# Designing a helical minibinder against VapD

A methionine on a helix of the bacterial endoribonuclease VapD marked the middle of the binding site, with valines beside it and charged side chains around the rim. A 74-residue minibinder laid its first two helices across this surface. All structures and binding outcomes here were predicted, with no affinity measurements behind them.

Target sequence: MYAIAFDLKVSDLEQHYSGNSYNNAYGDIKKYLETKGFTRQQGSVYFGDPDQVDAVKCVMAVNALSNQFPWFKQCVTDIRMLRIEENNDLTPAL

Starting binder: GEAELSPDQRRLAETLFRVLLREAGSDGERRRRLLRRFLREIREEAAEAGDGADSADTERFIRAMERFFRRRLQ

Predicted complex (target, then binder):
Amino acid sequence: MYAIAFDLKVSDLEQHYSGNSYNNAYGDIKKYLETKGFTRQQGSVYFGDPDQVDAVKCVMAVNALSNQFPWFKQCVTDIRMLRIEENNDLTPAL
Amino acid sequence: GEAELSPDQRRLAETLFRVLLREAGSDGERRRRLLRRFLREIREEAAEAGDGADSADTERFIRAMERFFRRRLQ
């Protein structure tokens, strides 16, 4: 299973995102990535559906995202693909 | 490497090639299968990106990407 994880810098969003609130930028990204077979897990970590998404899809989805929203490249501080062998819920360890 | 790829397109192609090598390793059959998968995905993304896109321009781009990958898989 693969995931995309990214960080955005708020000051860059305030400068480059044209919407009324920079919080709408996160919503725009979420809606777009959901059309590519991703689901938001936590914050800006998106898991790809293992039946649809492989490593190639992750690269192409990031490229397509940056083309769809030209402001994204200006605002991202880090973006990476993660290969996940296991996803374990640690709530029982609390 | 054809001169038909922009700098941005070349960086994308190099990223995809590194992913191909990592996923397929030295298995020639798996490399060919993944190359066909790459070209299909590139074609799908090009179709989604272009309302009324010129299909001849899209095919030239896809062929340039294919030549890029095949030359490096030699």

Each design was made from, and compared with, the best so far, called the baseline.

1. The first design combined Arg37Tyr and Gly50Gln in binder helix 2. Arg37 had formed a salt bridge with target Asp54, while Gly50 had no lasting contact with VapD. The design was predicted to bind far better and became the baseline. Tyr37 hydrogen-bonded to target Asp54 and rested against both it and Val56, so the ring probably added nonpolar contact while keeping a polar partner. Gln50 stayed off the interface but may have steadied the helix; neither swap was tested alone.

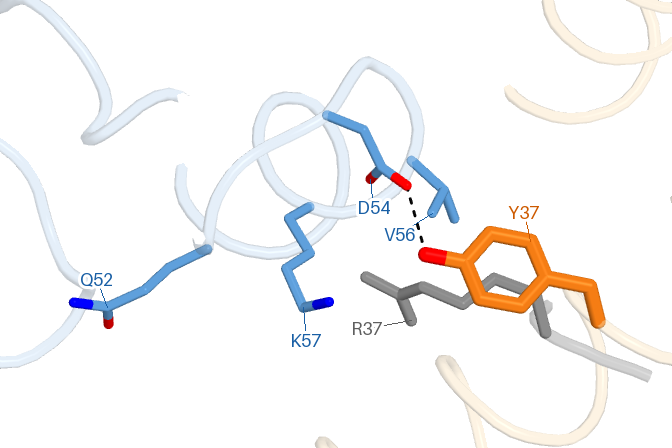
Arg37Tyr, with the old side chain gray, the new one orange, and target Gln52, Asp54, Val56 and Lys57 blue. These views use one predicted model apiece and draw its polar contacts as dashes; the text follows the consensus of the predictions, so the two can differ.

2. Leu12Val and Val19Ile changed helix 1, where Leu12 now touched target Met60 and Asn63, and Val19 touched target Ala55. The pair was expected to reduce affinity. Val12 kept only the Asn63 contact, and Ile19 met target Met81 instead of Ala55. Binder Leu16 also left Met60, and binder Glu41 lost its salt bridge to target Lys57, suggesting that these modest changes in shape disturbed the wider fit.

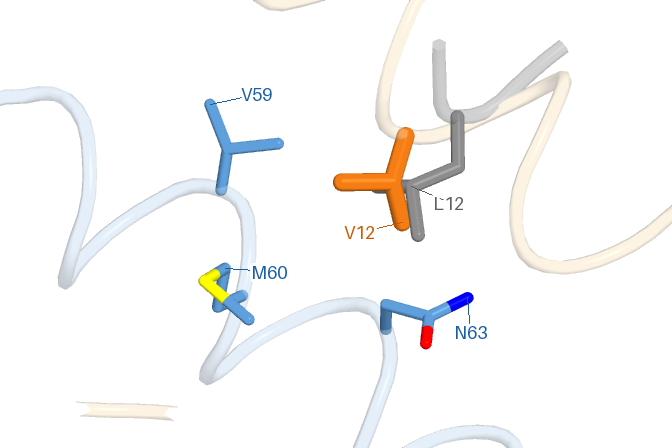
Leu12Val beside target Val59, Met60 and Asn63.

3. Leu12Met came with Phe38Arg and Glu45Asp in helix 2. On the target, Leu12 had touched Met60 and Asn63, Phe38 had covered Val56, and Glu45 had paired with Lys36 while lying against Met60. The result was a large predicted loss, and the binder could not be placed reliably. A charge against nonpolar Val56 was one plausible cause, though any of the swaps could have contributed.

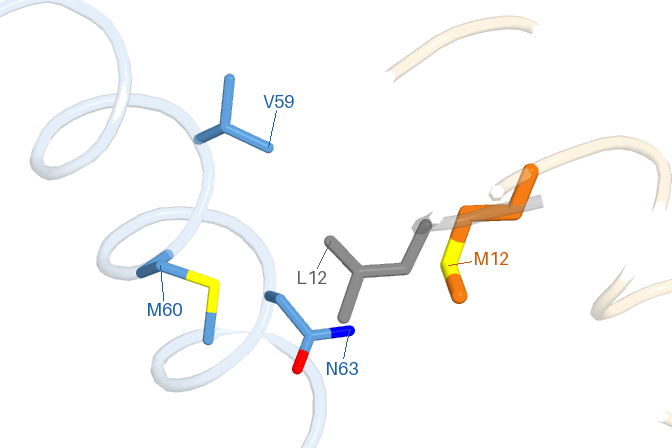
Leu12Met, laid onto the baseline pose, near target Val59, Met60 and Asn63.

4. Ser26Asp altered a binder loop residue with no persistent target contact. The swap was predicted to be neutral and was not kept. Aspartate found no partner either, which probably explained why the added charge mattered little.

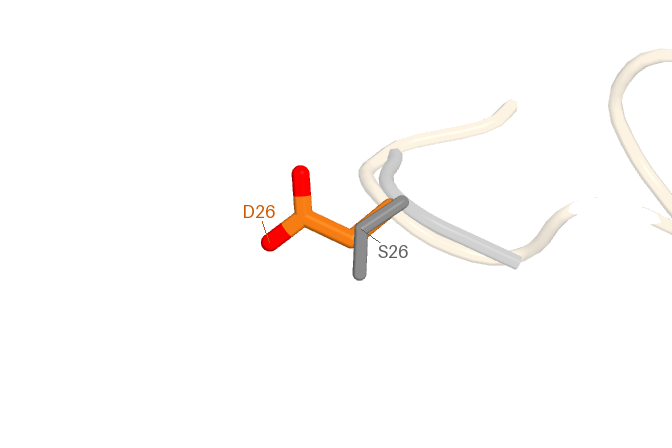
Ser26Asp, with no target residue close enough to draw.

5. Leu12Asn and Ile42Leu replaced residues that met target Met60 from helices 1 and 2, respectively. This design was predicted to bind far worse, and no dependable binding arrangement emerged. Polar asparagine may have been a poor neighbor for the methionine, but its effect could not be separated from that of Leu42.

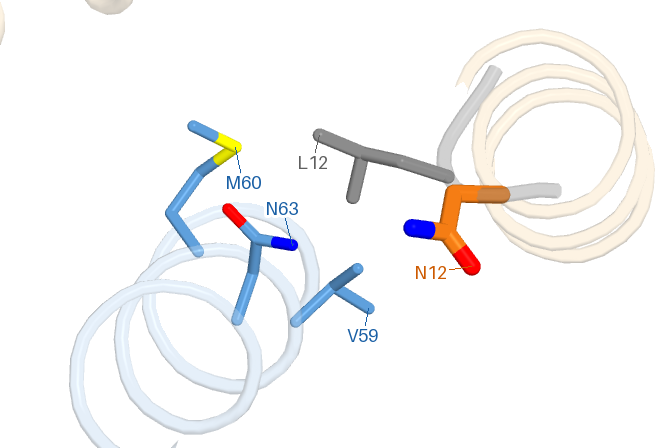
Leu12Asn, superimposed on the baseline pose, with target Val59, Met60 and Asn63.

6. Leu12Thr changed only the leucine that lay against target Met60 and Asn63. It was predicted to be strongly deleterious. Thr12 gained a hydrogen bond to Asn63, but both it and binder Leu16 lost touch with Met60. The new bond apparently could not repay the nonpolar packing that leucine had supplied.

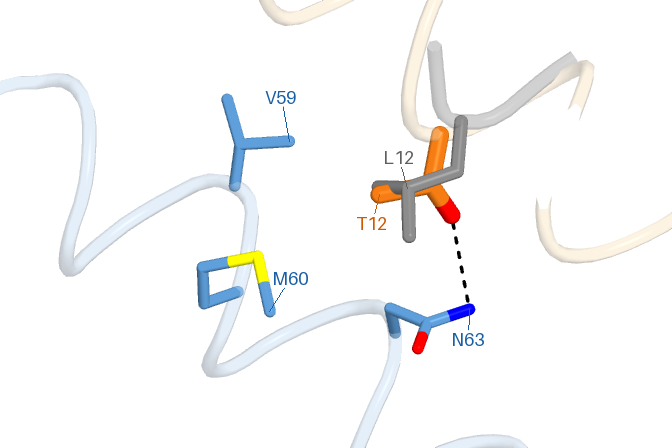
Leu12Thr next to target Val59, Met60 and Asn63.

7. Asp8Asn, in helix 1, replaced an aspartate that formed a salt bridge with target Lys73. A predicted loss followed. Asn8 only grazed the lysine, and because the two side chains are nearly the same size, the missing negative charge was the likely cause.

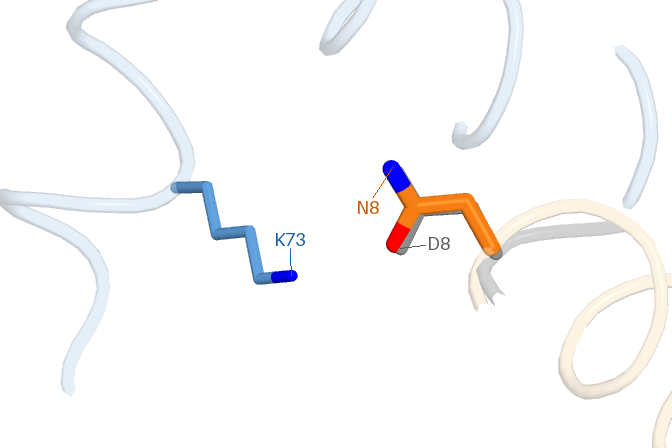
Asp8Asn and target Lys73.

8. Glu41Phe exchanged a helix 2 glutamate that leaned on target Val56 and paired with target Lys57. The swap was expected to reduce affinity. The ring touched target Val56, Lys57 and Met60, but the salt bridge was gone. Binder Glu45 also left Met60, and binder Glu48 lost its bridge to target Lys36, so the broader contact seemed to cost more than it returned.

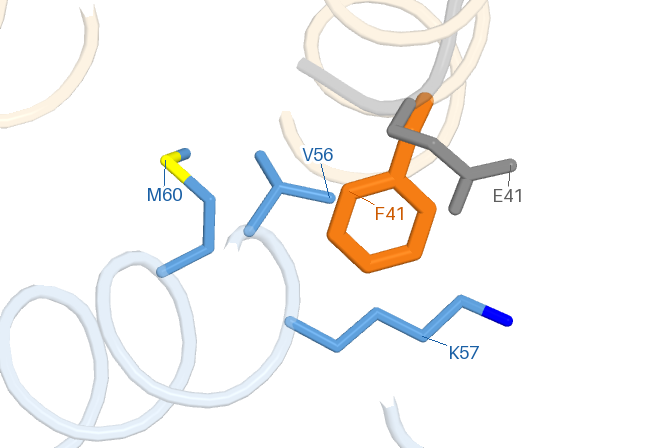
Glu41Phe among target Val56, Lys57 and Met60.

9. Glu23Tyr, Glu41Tyr and Glu45Tyr were made together. Glu23, in helix 1, had hydrogen-bonded to target Tyr2, while the other glutamates had paired with target Lys57 and Lys36. The predicted loss was large, and the binder's position became uncertain. Removing acids that faced target lysines was a likely contributor, although no single swap could be blamed.

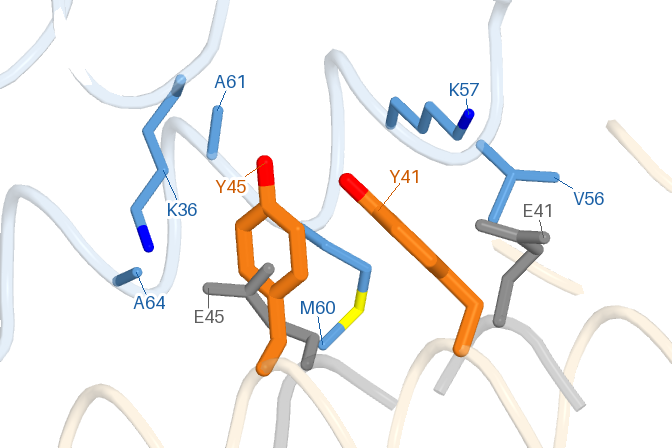
Glu45Tyr and Glu41Tyr with target residues including Lys36, Val56, Lys57 and Met60.

10. Glu41Leu put an aliphatic side chain in place of the glutamate at target Val56 and Lys57. The design was predicted to bind far worse. Leu41 touched Lys57 but could not pair with its charge and no longer met Val56, while binder Leu12 slipped off target Met60. Taken with the phenylalanine result, this suggested that nonpolar contact was no substitute for the salt bridge.

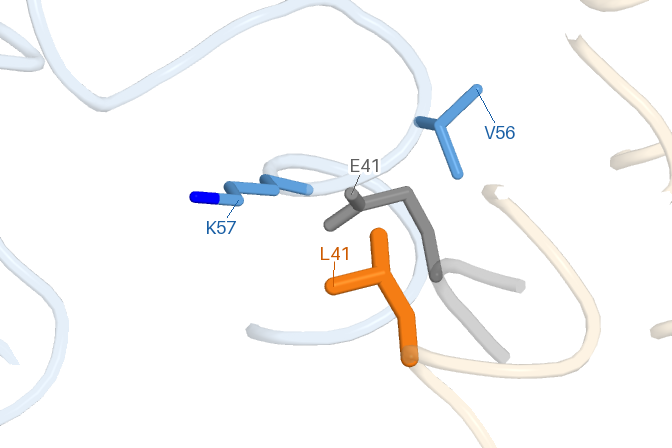
Glu41Leu beside target Val56 and Lys57.

11. Arg11Tyr and Glu23Ile both lay in helix 1. Arg11 had sat near the similarly charged target Lys73, and Glu23 had hydrogen-bonded to target Tyr2. Together they were expected to reduce affinity sharply. No trustworthy pose remained to inspect, but losing the hydrogen bond may have outweighed any relief from charge repulsion.

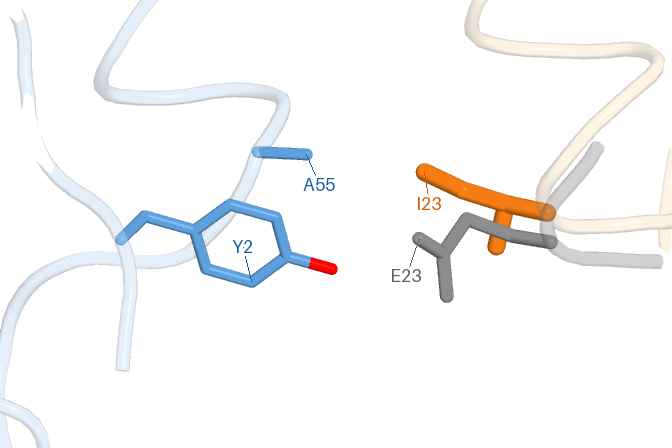
Glu23Ile near target Tyr2 and Ala55.

12. Asp57Ala, Ile62Val and Arg67Ala changed binder helix 3, where none of the three had steadily touched VapD. The combination was predicted to be beneficial and joined Tyr37 and Gln50 in the baseline. The new residues also stayed clear of the target, so contacts did not explain the gain. Alanine favors helices and might have helped the binder hold its shape.

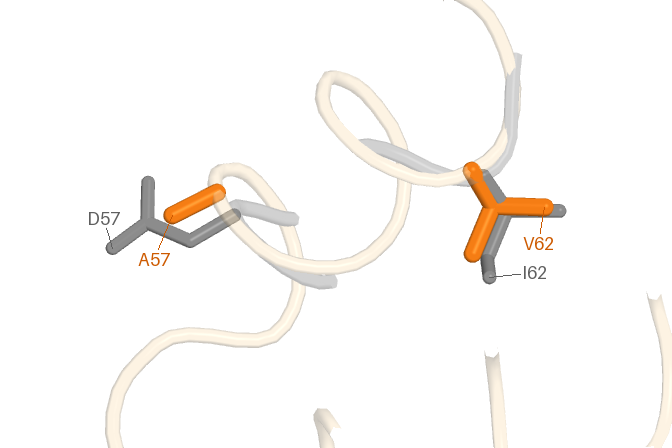
Asp57Ala and Ile62Val, with no target residue near enough to show.

13. Leu12Trp enlarged the residue facing target Met60 and Asn63, while Glu41Asp shortened the one facing target Val56 and Lys57. The pair was predicted to be strongly deleterious. The binder shifted, with Trp12 against target Val59 and Met60, and Asp41 close to the like charge of target Asp54 and no longer paired with Lys57. Binder Glu23 gained a salt bridge to target Arg83, but binder Asp8 and Thr15 lost target Lys73 and Val59, respectively. Both added bulk and shorter reach may have spoiled the fit.

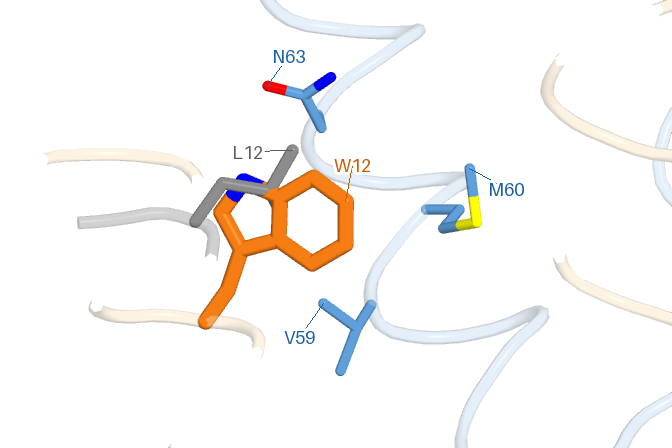
Leu12Trp with target Val59, Met60 and Asn63.

14. Thr15His, Leu16Phe and Val19Ile ran along one face of helix 1. On the target, Thr15 had touched Val59, Leu16 had touched Val59 and Met60, and Val19 had touched Ala55. A large predicted loss resulted, with no well-defined placement. All three replacements were bigger, so crowding against the target helix was a reasonable inference.

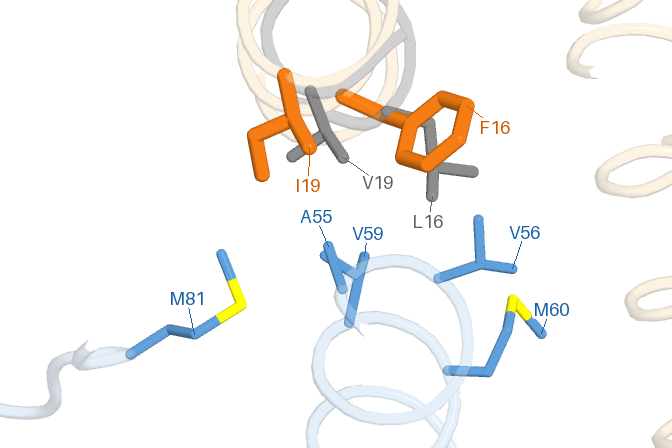
Val19Ile and Leu16Phe with target Ala55, Val56, Val59, Met60 and Met81.

15. Phe38Ile replaced the helix 2 ring that rested on target Val56. This swap was expected to enhance affinity and was carried into the baseline. Ile38 touched the same valine, so no new partner accounted for the gain; the smaller, branched side chain may simply have fitted better.

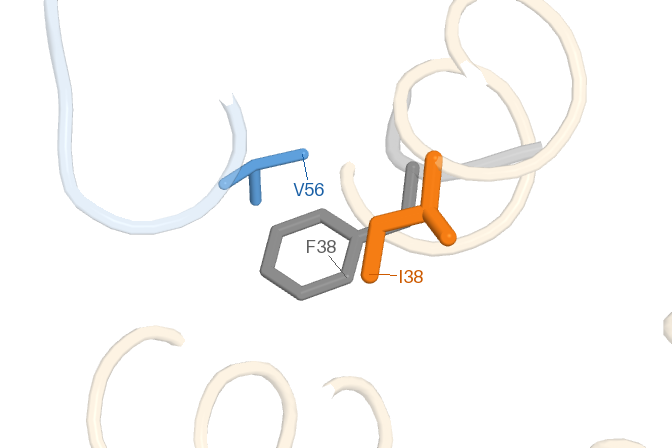
Phe38Ile against target Val56.

16. Ile42Val trimmed a helix 2 residue in contact with target Met60. Predicted binding was about the same, and the baseline kept isoleucine. Val42 still reached the methionine, suggesting that the extra carbon contributed little.

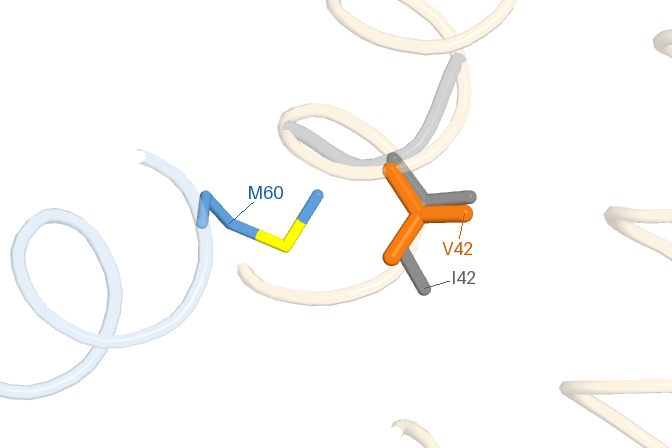
Ile42Val beside target Met60.

The best design overall was design 15, which carried Arg37Tyr, Phe38Ile, Gly50Gln, Asp57Ala, Ile62Val and Arg67Ala. It had a confidently modelled interface and was predicted to bind far better than the starting binder.

Final binder: GEAELSPDQRRLAETLFRVLLREAGSDGERRRRLLRYILREIREEAAEAQDGADSAATERFVRAMEAFFRRRLQ

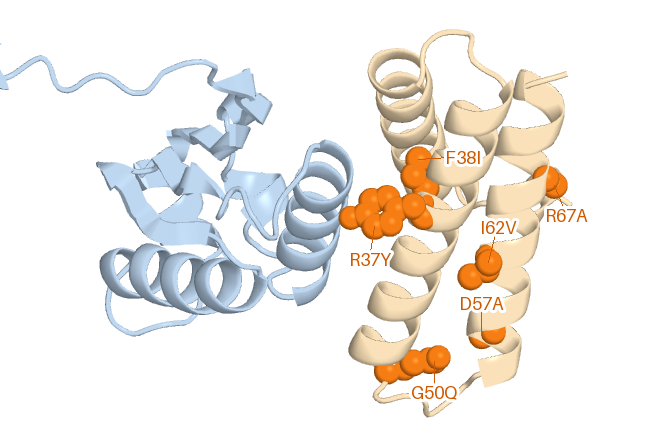
The final complex, with the target pale blue, the binder pale orange, and side chains that differ from the start as orange spheres.

The predictions favored a binder that covered target Ala55, Val56, Val59, Met60 and Asn63 with moderately sized, mostly aliphatic side chains: Leu12, Thr15, Leu16 and Val19 from helix 1, and Ile38 and Ile42 from helix 2. Valine was tolerated at binder position 42, whereas every design that replaced Leu12 was predicted to bind worse, although only threonine was tested alone. At the edge of this patch, the favored designs carried Tyr37, which offered a ring to target Val56 and a hydrogen bond to target Asp54.

Around the rim, the predictions favored keeping the binder's acids: Asp8 for target Lys73, Glu41 for target Lys57 and, on less direct evidence, Glu45 and Glu48 for target Lys36 and Glu23 for target Tyr2. They weighed against trading these acids for uncharged residues, placing small polar side chains at binder position 12, or enlarging several helix 1 contact residues at once.